# Shaping a minibinder against a SnoaL-like protein

How does a small protein grip a surface with few charges? This site, on a SnoaL-like domain-containing protein from Actinomycetes, offered mostly small or greasy side chains, prolines and exposed backbone. Nonpolar groups there need a close fit, and polar groups need well-placed partners. All structures and binding changes here were predicted by computation, and none was observed experimentally.

Target: MTVLNDRTELIELMSHYADIADLKDFDERPGRVFTEQLALDFESVAGIPPATVPLGDYVGILRASFAPWQATYHAITGHAIEVDGDRAAIHAHVRAEHWLADGRRWLVVGFYDNEAVRTPKGWRLSRVKLTASHQENAQLAAVATGSAPEDSTTTAQPASEV

Starting 83-residue minibinder: MTEAQRRAIRHFSRLIRESGIPGVHLELSEETNRYQIRRSRDGRVLASMMASWFAPPFESADPIIRASVERYEAAARESEEER

Predicted complex (target, then binder):
């Protein structure tokens, strides 16, 4: 019963993780999903070397990263979970789609290899690692985050490579 | 380049200088919207990082910049010794 409850909670934790981006819920949800310090490894997509950061810093990154996208959707499936006392490892498949207002789409497919810890308030993600196995239109990430907006209804043009 | 981008470059370039590791510098690739740590001798890109990770307040990315510089210290030192 306890292991089954832990697995259920950890699967839902990954759903809540996806909802931060997909519902743009950057004010309240991150505190229910992450530890106050967390290890980040998004090098596969972002080029950022692994680092441990305070949650408040990561929330700032999330707001900036997702602000230009009109819509996102993270389908997280295929969870393989190992619970060891108050620690857990979560492996899952992800298909993450990001649309600009004009309909252009950046696709990332790959795997999460996350870690979680049990806290007095429940399970929290303490490490997030994303490994992209494939991307479509990755250059749009540069367009979405770097161009000065000229009009709130107009999305900046993509980078030179496609 | 925007004023925010100029402030980011100034801030993170200072952190790189304070690391004491010679032979690297920071540039913004406006075409790709990525901050790049480059080997100063030949411009080789050592790290290419999505700019959204460096939004204000810039101090939030200090650990990331320090980790990047440390990770590529050997490559930077190589350029100084090969002169």
């Amino acid at each position: 019963m306890t292991v089954l409850n832990d697995r259920t909670e950890l699967i839902e934790l990954m759903s809540h993780y996806a909802d931060i981006a997909d519902l743009k819920d950057f004010d309240e949800r991150p505190g229910r999903v992450f530890t106050e310090q967390l290890a980040l490894d998004f090098e596969s997509v972002a080029g950022i070397p692994p680092a441990t950061v305070p949650l408040g810093d990561y929330v700032g990154i999330l707001r900036a990263s997702f602000a230009p996208w009109q819509a996102t959707y993270h389908a997280i499936t295929g969870h393989a979970i190992e619970v060891d006392g108050d620690r857990a490892a979560i492996h899952a498949h992800v298909r993450a789609e990001h649309w600009l207002a004009d309909g252009r789409r950046w696709l990332v497919v790959g795997f999460y290899d996350n870690e979680a810890v049990r806290t007095p308030k429940g399970w929290r993600l303490s490490r997030v690692k994303l490994t992209a196995s494939h991307q479509e239109n990755a250059q749009l990430a540069a367009v979405a985050t770097g161009s000065a907006p000229e009009d709130s209804t107009t999305t900046a043009q993509p980078a030179s490579e496609v | 380049m925007t004023e925010a981008q100029r402030r980011a470059i100034r801030h993170f370039s200072r952190l790189i200088r304070e690391s004491g590791i010679p032979g690297v510098h920071l540039e913004l690739s406006e075409e790709t919207n990525r901050y790049q740590i480059r080997r100063s001798r030949d411009g080789r890109v050592l790290a290419s990082m999505m700019a959204s990770w460096f939004a204000p307040p810039f101090e939030s990315a200090d650990p990331i910049i320090r980790a990047s510089v440390e990770r590529y210290e050997a490559a930077a030192r190589e350029s100084e010794e090969e002169r």

At the start, binder M49, M50, W53 and F54 gathered around the target stretch from V45 to P49. Each mutant was compared with the reference, the best design up to that point. Swaps always name binder residues.

## E31S and M49L

E31S with M49L was disfavored by the calculation. Loop residue E31 had only grazed target A142, while M49, on the third strand, lay against target I48 and P49. Branched leucine may fit there less well than flexible methionine, but the mutant had no reliable pose to show it.

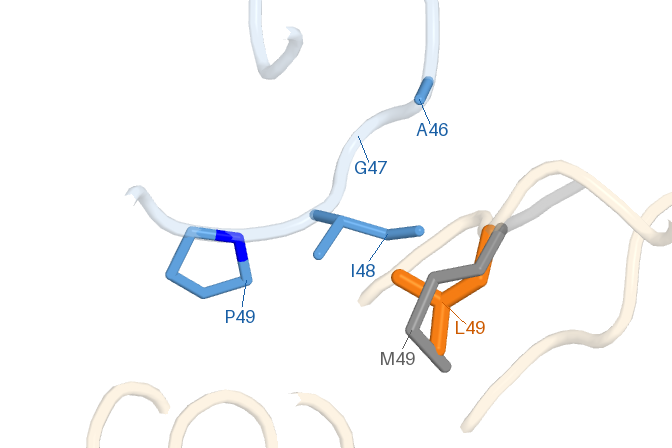
M49L near target A46 to P49, with the old side chain gray, the new one orange and target residues blue. Dashes in these pictures mark polar contacts in a single prediction; the text follows the consensus of the predictions, so the two can differ.

## Q5E and F54E

Q5E and F54E together were predicted to weaken binding greatly, leaving the pose uncertain. Q5, in the first helix, had no lasting contact, but loop residue F54 rested on target I48. A charge beside that hydrocarbon was the likelier liability.

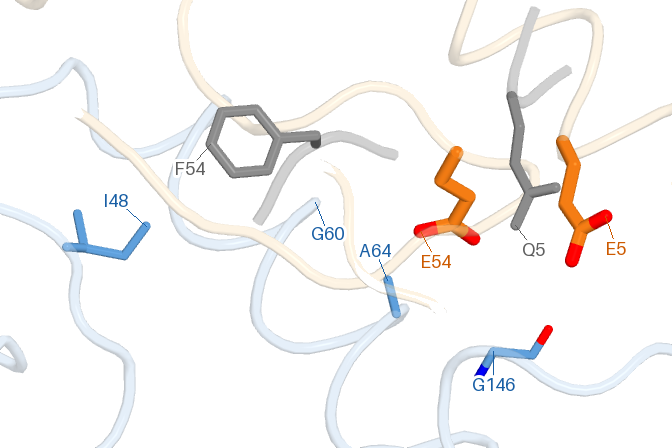
F54E and Q5E laid onto the earlier pose, with target I48, G60, A64 and G146.

## E31D and A67V

With E31D and A67V, the modelled interface was about as good as before. The shorter acid lost a marginal touch on target A142. In the second helix, valine packed against target P49, where alanine had only brushed P50. Neither swap was kept.

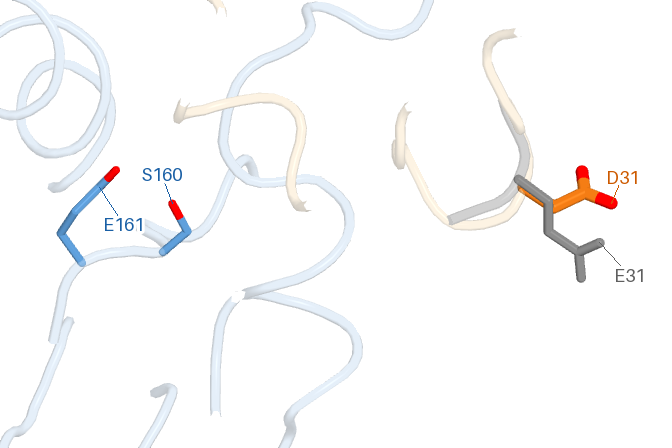
E31D with target S160 and E161.

## R34I and R71N

The calculation strongly disfavored R34I with R71N and gave no dependable pose. R34, on the second strand, had hydrogen-bonded to the backbone of target V45 and A46, which an isoleucine side chain cannot do. Helical R71 had paired with target E43 and leaned on P49, and asparagine lacks both its charge and its reach.

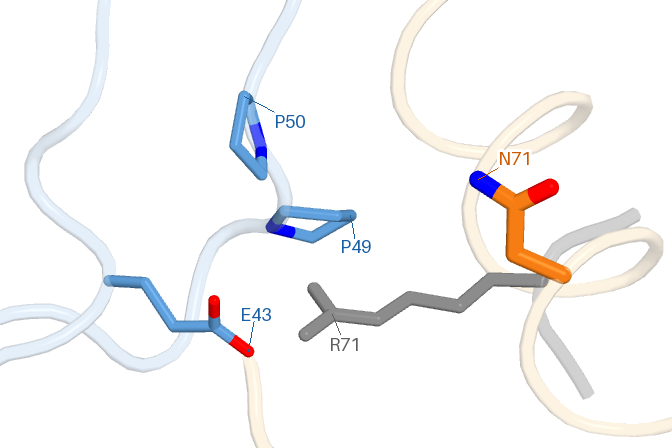
R71N laid onto the earlier pose, with target E43, P49 and P50.

## Q5Y and M49H

Under Q5Y and M49H, the modelled interface deteriorated sharply, with no trustworthy placement. Q5 had no steady contact to lose. A rigid, polar histidine plausibly suited target I48 and P49 less than methionine had, though the tyrosine could also have contributed.

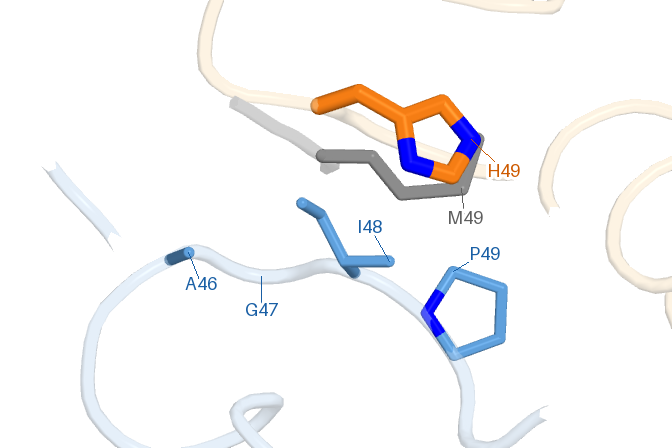
M49H beside target A46 to P49.

## W53Y and F54E

W53Y plus F54E was predicted to weaken binding severely. Loop residue W53 had spanned target L40, F42, A46, I48 and I61, with F54 also covering I48. A smaller, hydroxyl-bearing ring and an acid probably served this greasy patch poorly, although the resulting pose was unclear.

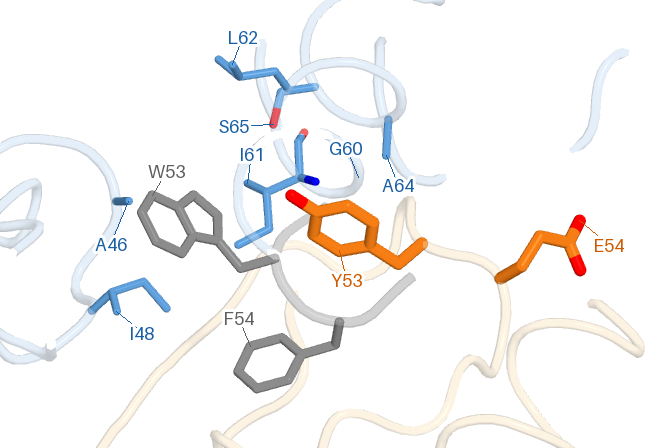
W53Y and F54E laid onto the earlier pose, with target residues including A46, I48 and I61.

## S60Y and P63V

S60Y and P63V, both in the second helix, left predicted binding essentially unchanged. The pose shifted, and tyrosine lay across target V53, P54 and D57, replacing serine's hydrogen bond to D57. Valine lost proline's faint touch on target T52. Gains and losses may have cancelled, and the reference stayed.

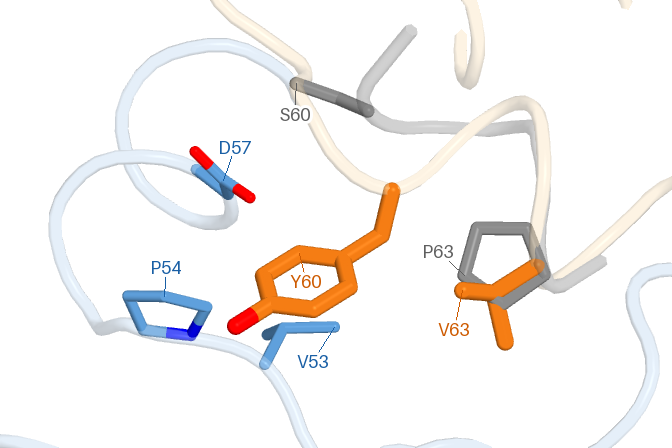
S60Y and P63V near target V53, P54 and D57, with the old binder laid onto the new pose.

## Q5N and I64L

Q5N with I64L was strongly favored by the calculation. N5 just reached target S147. L64, in the second helix, packed on target I48 as isoleucine had, while binder W53 lost target L40. Leucine generally suits helices better and may have fitted more comfortably, but these contacts hardly explained so large a gain. Both swaps entered the new reference.

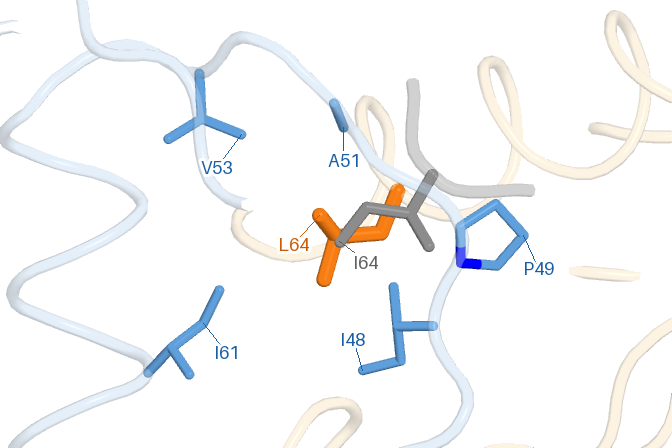
I64L among target I48, P49, A51, V53 and I61.

## N33G and R34F

N33G and R34F made the modelled interface deteriorate badly, and no clear pose emerged. On the second strand, N33 had touched target A142 and hydrogen-bonded to T145, while R34 bonded to the backbone of target A46. Neither replacement had a side chain capable of those bonds.

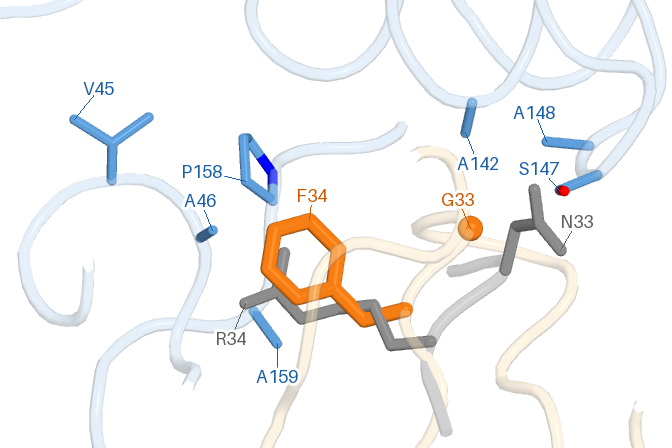
N33G and R34F, with target residues including V45, A46, A142 and S147.

## M50R and S60H

M50R and S60H were predicted to strengthen binding. On the third strand, R50 kept methionine's packing and backbone pairing with target A46, and replaced packing on V45 with a hydrogen bond to its backbone. Arginine suits such a role, having a greasy stem and a polar tip. H60 rested on target G60, whereas serine had touched D57.

Elsewhere, binder T2 and A4 gained contacts with target G146, and T2 with A148. Binder N33 let go of target A142 and T145, and R34 of A46. The credit could not be divided, and both swaps joined the reference.

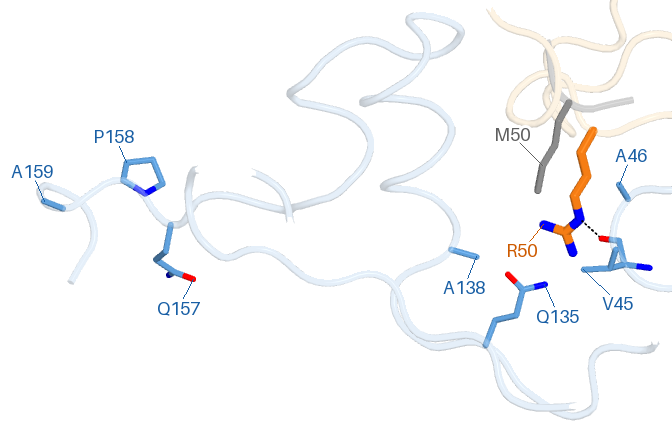
M50R with target residues including V45, A46 and Q135.

## N33G and S48R

The pair N33G and S48R was heavily disfavored by the calculation, without a credible pose. N33 now hydrogen-bonded to target S147 and its backbone, which glycine's missing side chain could not replicate. S48, on the third strand, had skimmed target A46 and G47, where arginine may have lacked room.

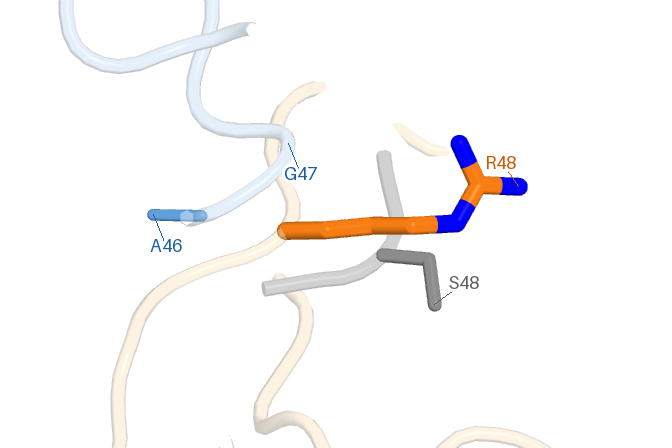
S48R beside target A46 and G47.

## N33G and M49A

Predicted binding weakened greatly with N33G and M49A, and the placement became doubtful. Both swaps cut back side chains, one bonded to target S147 and the other covering target G47, I48 and P49. Alanine was probably too short to maintain that cover.

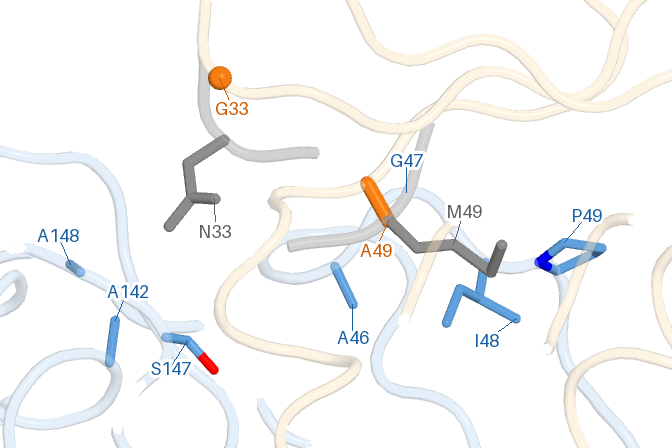
M49A and N33G, with target A46 to P49, A142, S147 and A148.

## S48R and P63A

S48R with P63A caused a steep deterioration of the modelled interface, with no settled pose. Besides possible crowding near target A46 and G47, the mutant lost a proline ring that in this reference sat against target V53, P54 and D57.

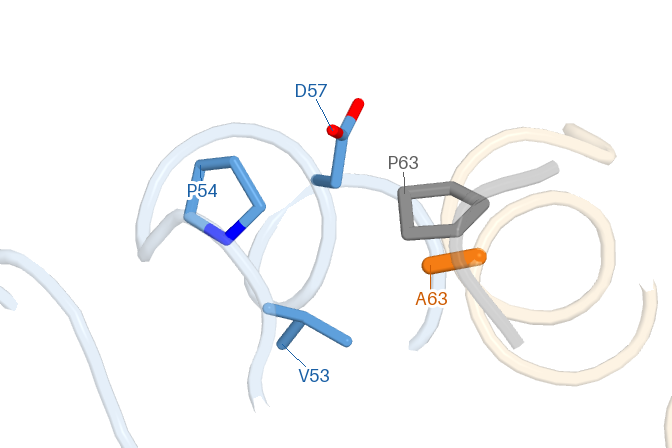
P63A laid onto the earlier pose, with target V53, P54 and D57.

## S48R and M49A

S48R and M49A were strongly disfavored, and the calculation could not place the binder reliably. These neighbors had faced target A46 to P49. Adding charged bulk at one while stripping nonpolar surface from the other may have spoiled the strand's fit.

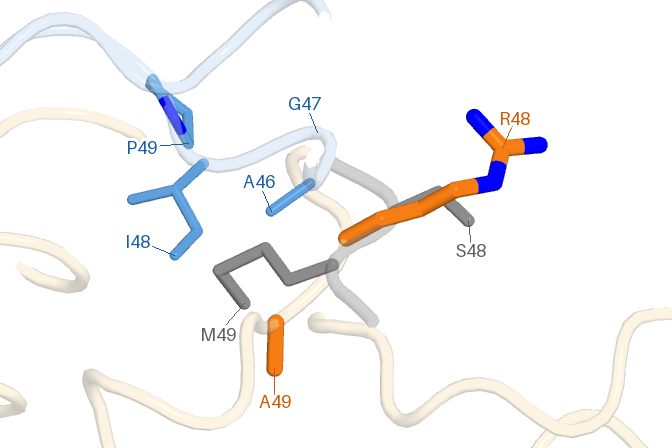
M49A and S48R laid onto the earlier pose, with target A46 to P49.

## N33G and S68M

N33G with S68M was predicted to weaken binding considerably. G33 made no lasting contact, so the hydrogen bonds to target S147 were gone. M68, in the second helix, packed on target P49 just as serine had. That pointed toward the glycine, without isolating it.

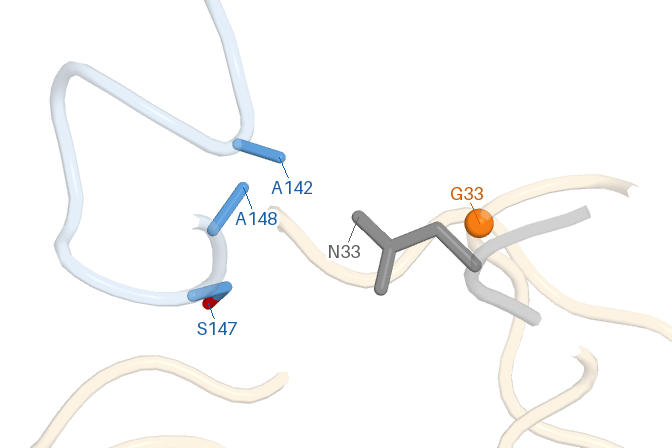
N33G near target A142, S147 and A148.

## M49I and A61V

The modelled interface deteriorated markedly with M49I and A61V. Isoleucine kept target I48 but lost G47 and P49, suggesting that methionine's unbranched reach mattered. Helical V61 pressed on target I61, which alanine had only grazed, and binder L64 gained target V53. However, binder N33 lost its bond to the backbone of target S147, A55 lost target A64, and P63 lost target P54.

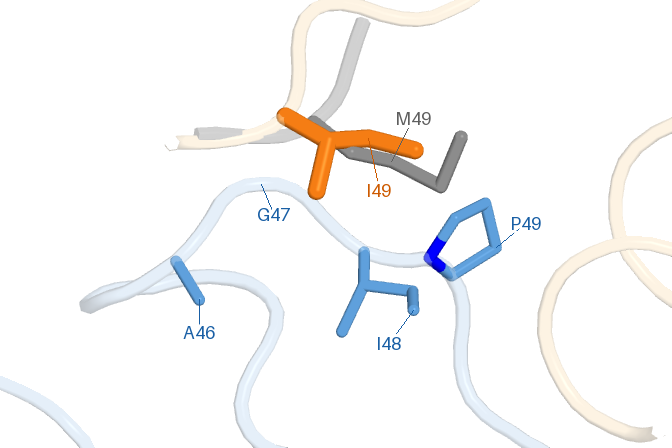
M49I against target A46 to P49.

## R50M and P63A

R50M with P63A was strongly disfavored by the calculation. Methionine kept the backbone pairing with target A46 but packed on V45 instead of hydrogen-bonding to it, and A63 lost proline's contacts. The pose shifted: binder N33 returned to target A142 and T145, R34 bonded to target V45, and T2 and A4 left the loop around target G146. This was consistent with R50 supporting the reference's pose, though P63A could also have moved it.

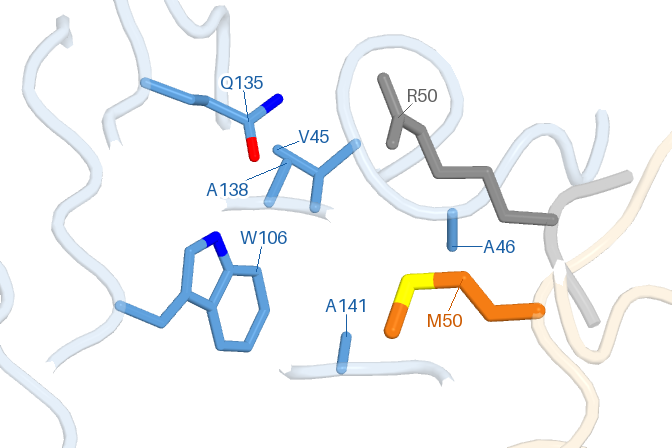
R50M with target residues including V45, A46 and Q135.

## The resulting design and the target's preferences

The best design carried Q5N, M50R, S60H and I64L. It had a confidently modelled interface and was predicted to bind far better than the start.

Final sequence: MTEANRRAIRHFSRLIRESGIPGVHLELSEETNRYQIRRSRDGRVLASMRASWFAPPFEHADPLIRASVERYEAAARESEEER

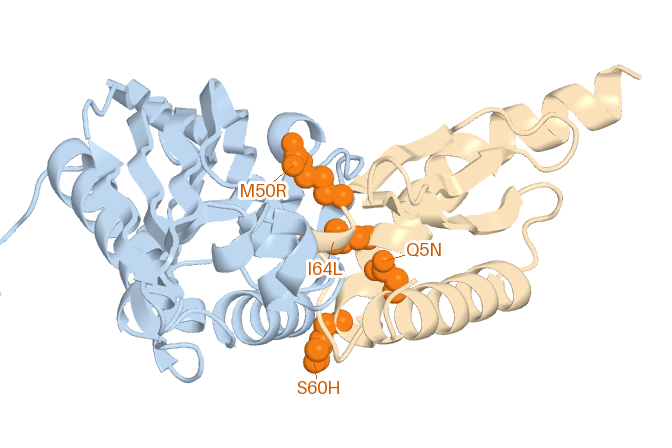
The whole final complex, with the target pale blue, the binder pale orange and side chains changed from the start as orange spheres.

Because swaps came in pairs, the lessons for single positions remained inferences. The predictions favored nonpolar cover around target I48 and P49: flexible methionine at binder position 49, large aromatics at 53 and 54, and leucine at 64. Binder P63 extended that cover toward target V53 and P54, H60 lay on target G60, and S68 and R71 flanked target P49.

Around this core, the predictions favored hydrogen bonds to exposed backbone. Binder R50 addressed target V45 and A46, while T2, N5 and N33 held the loop at target G146 and S147. They argued against an acid at binder position 54, bulky charge at 48, glycine at 33, alanine at 63, and shortened, branched or polar replacements for M49.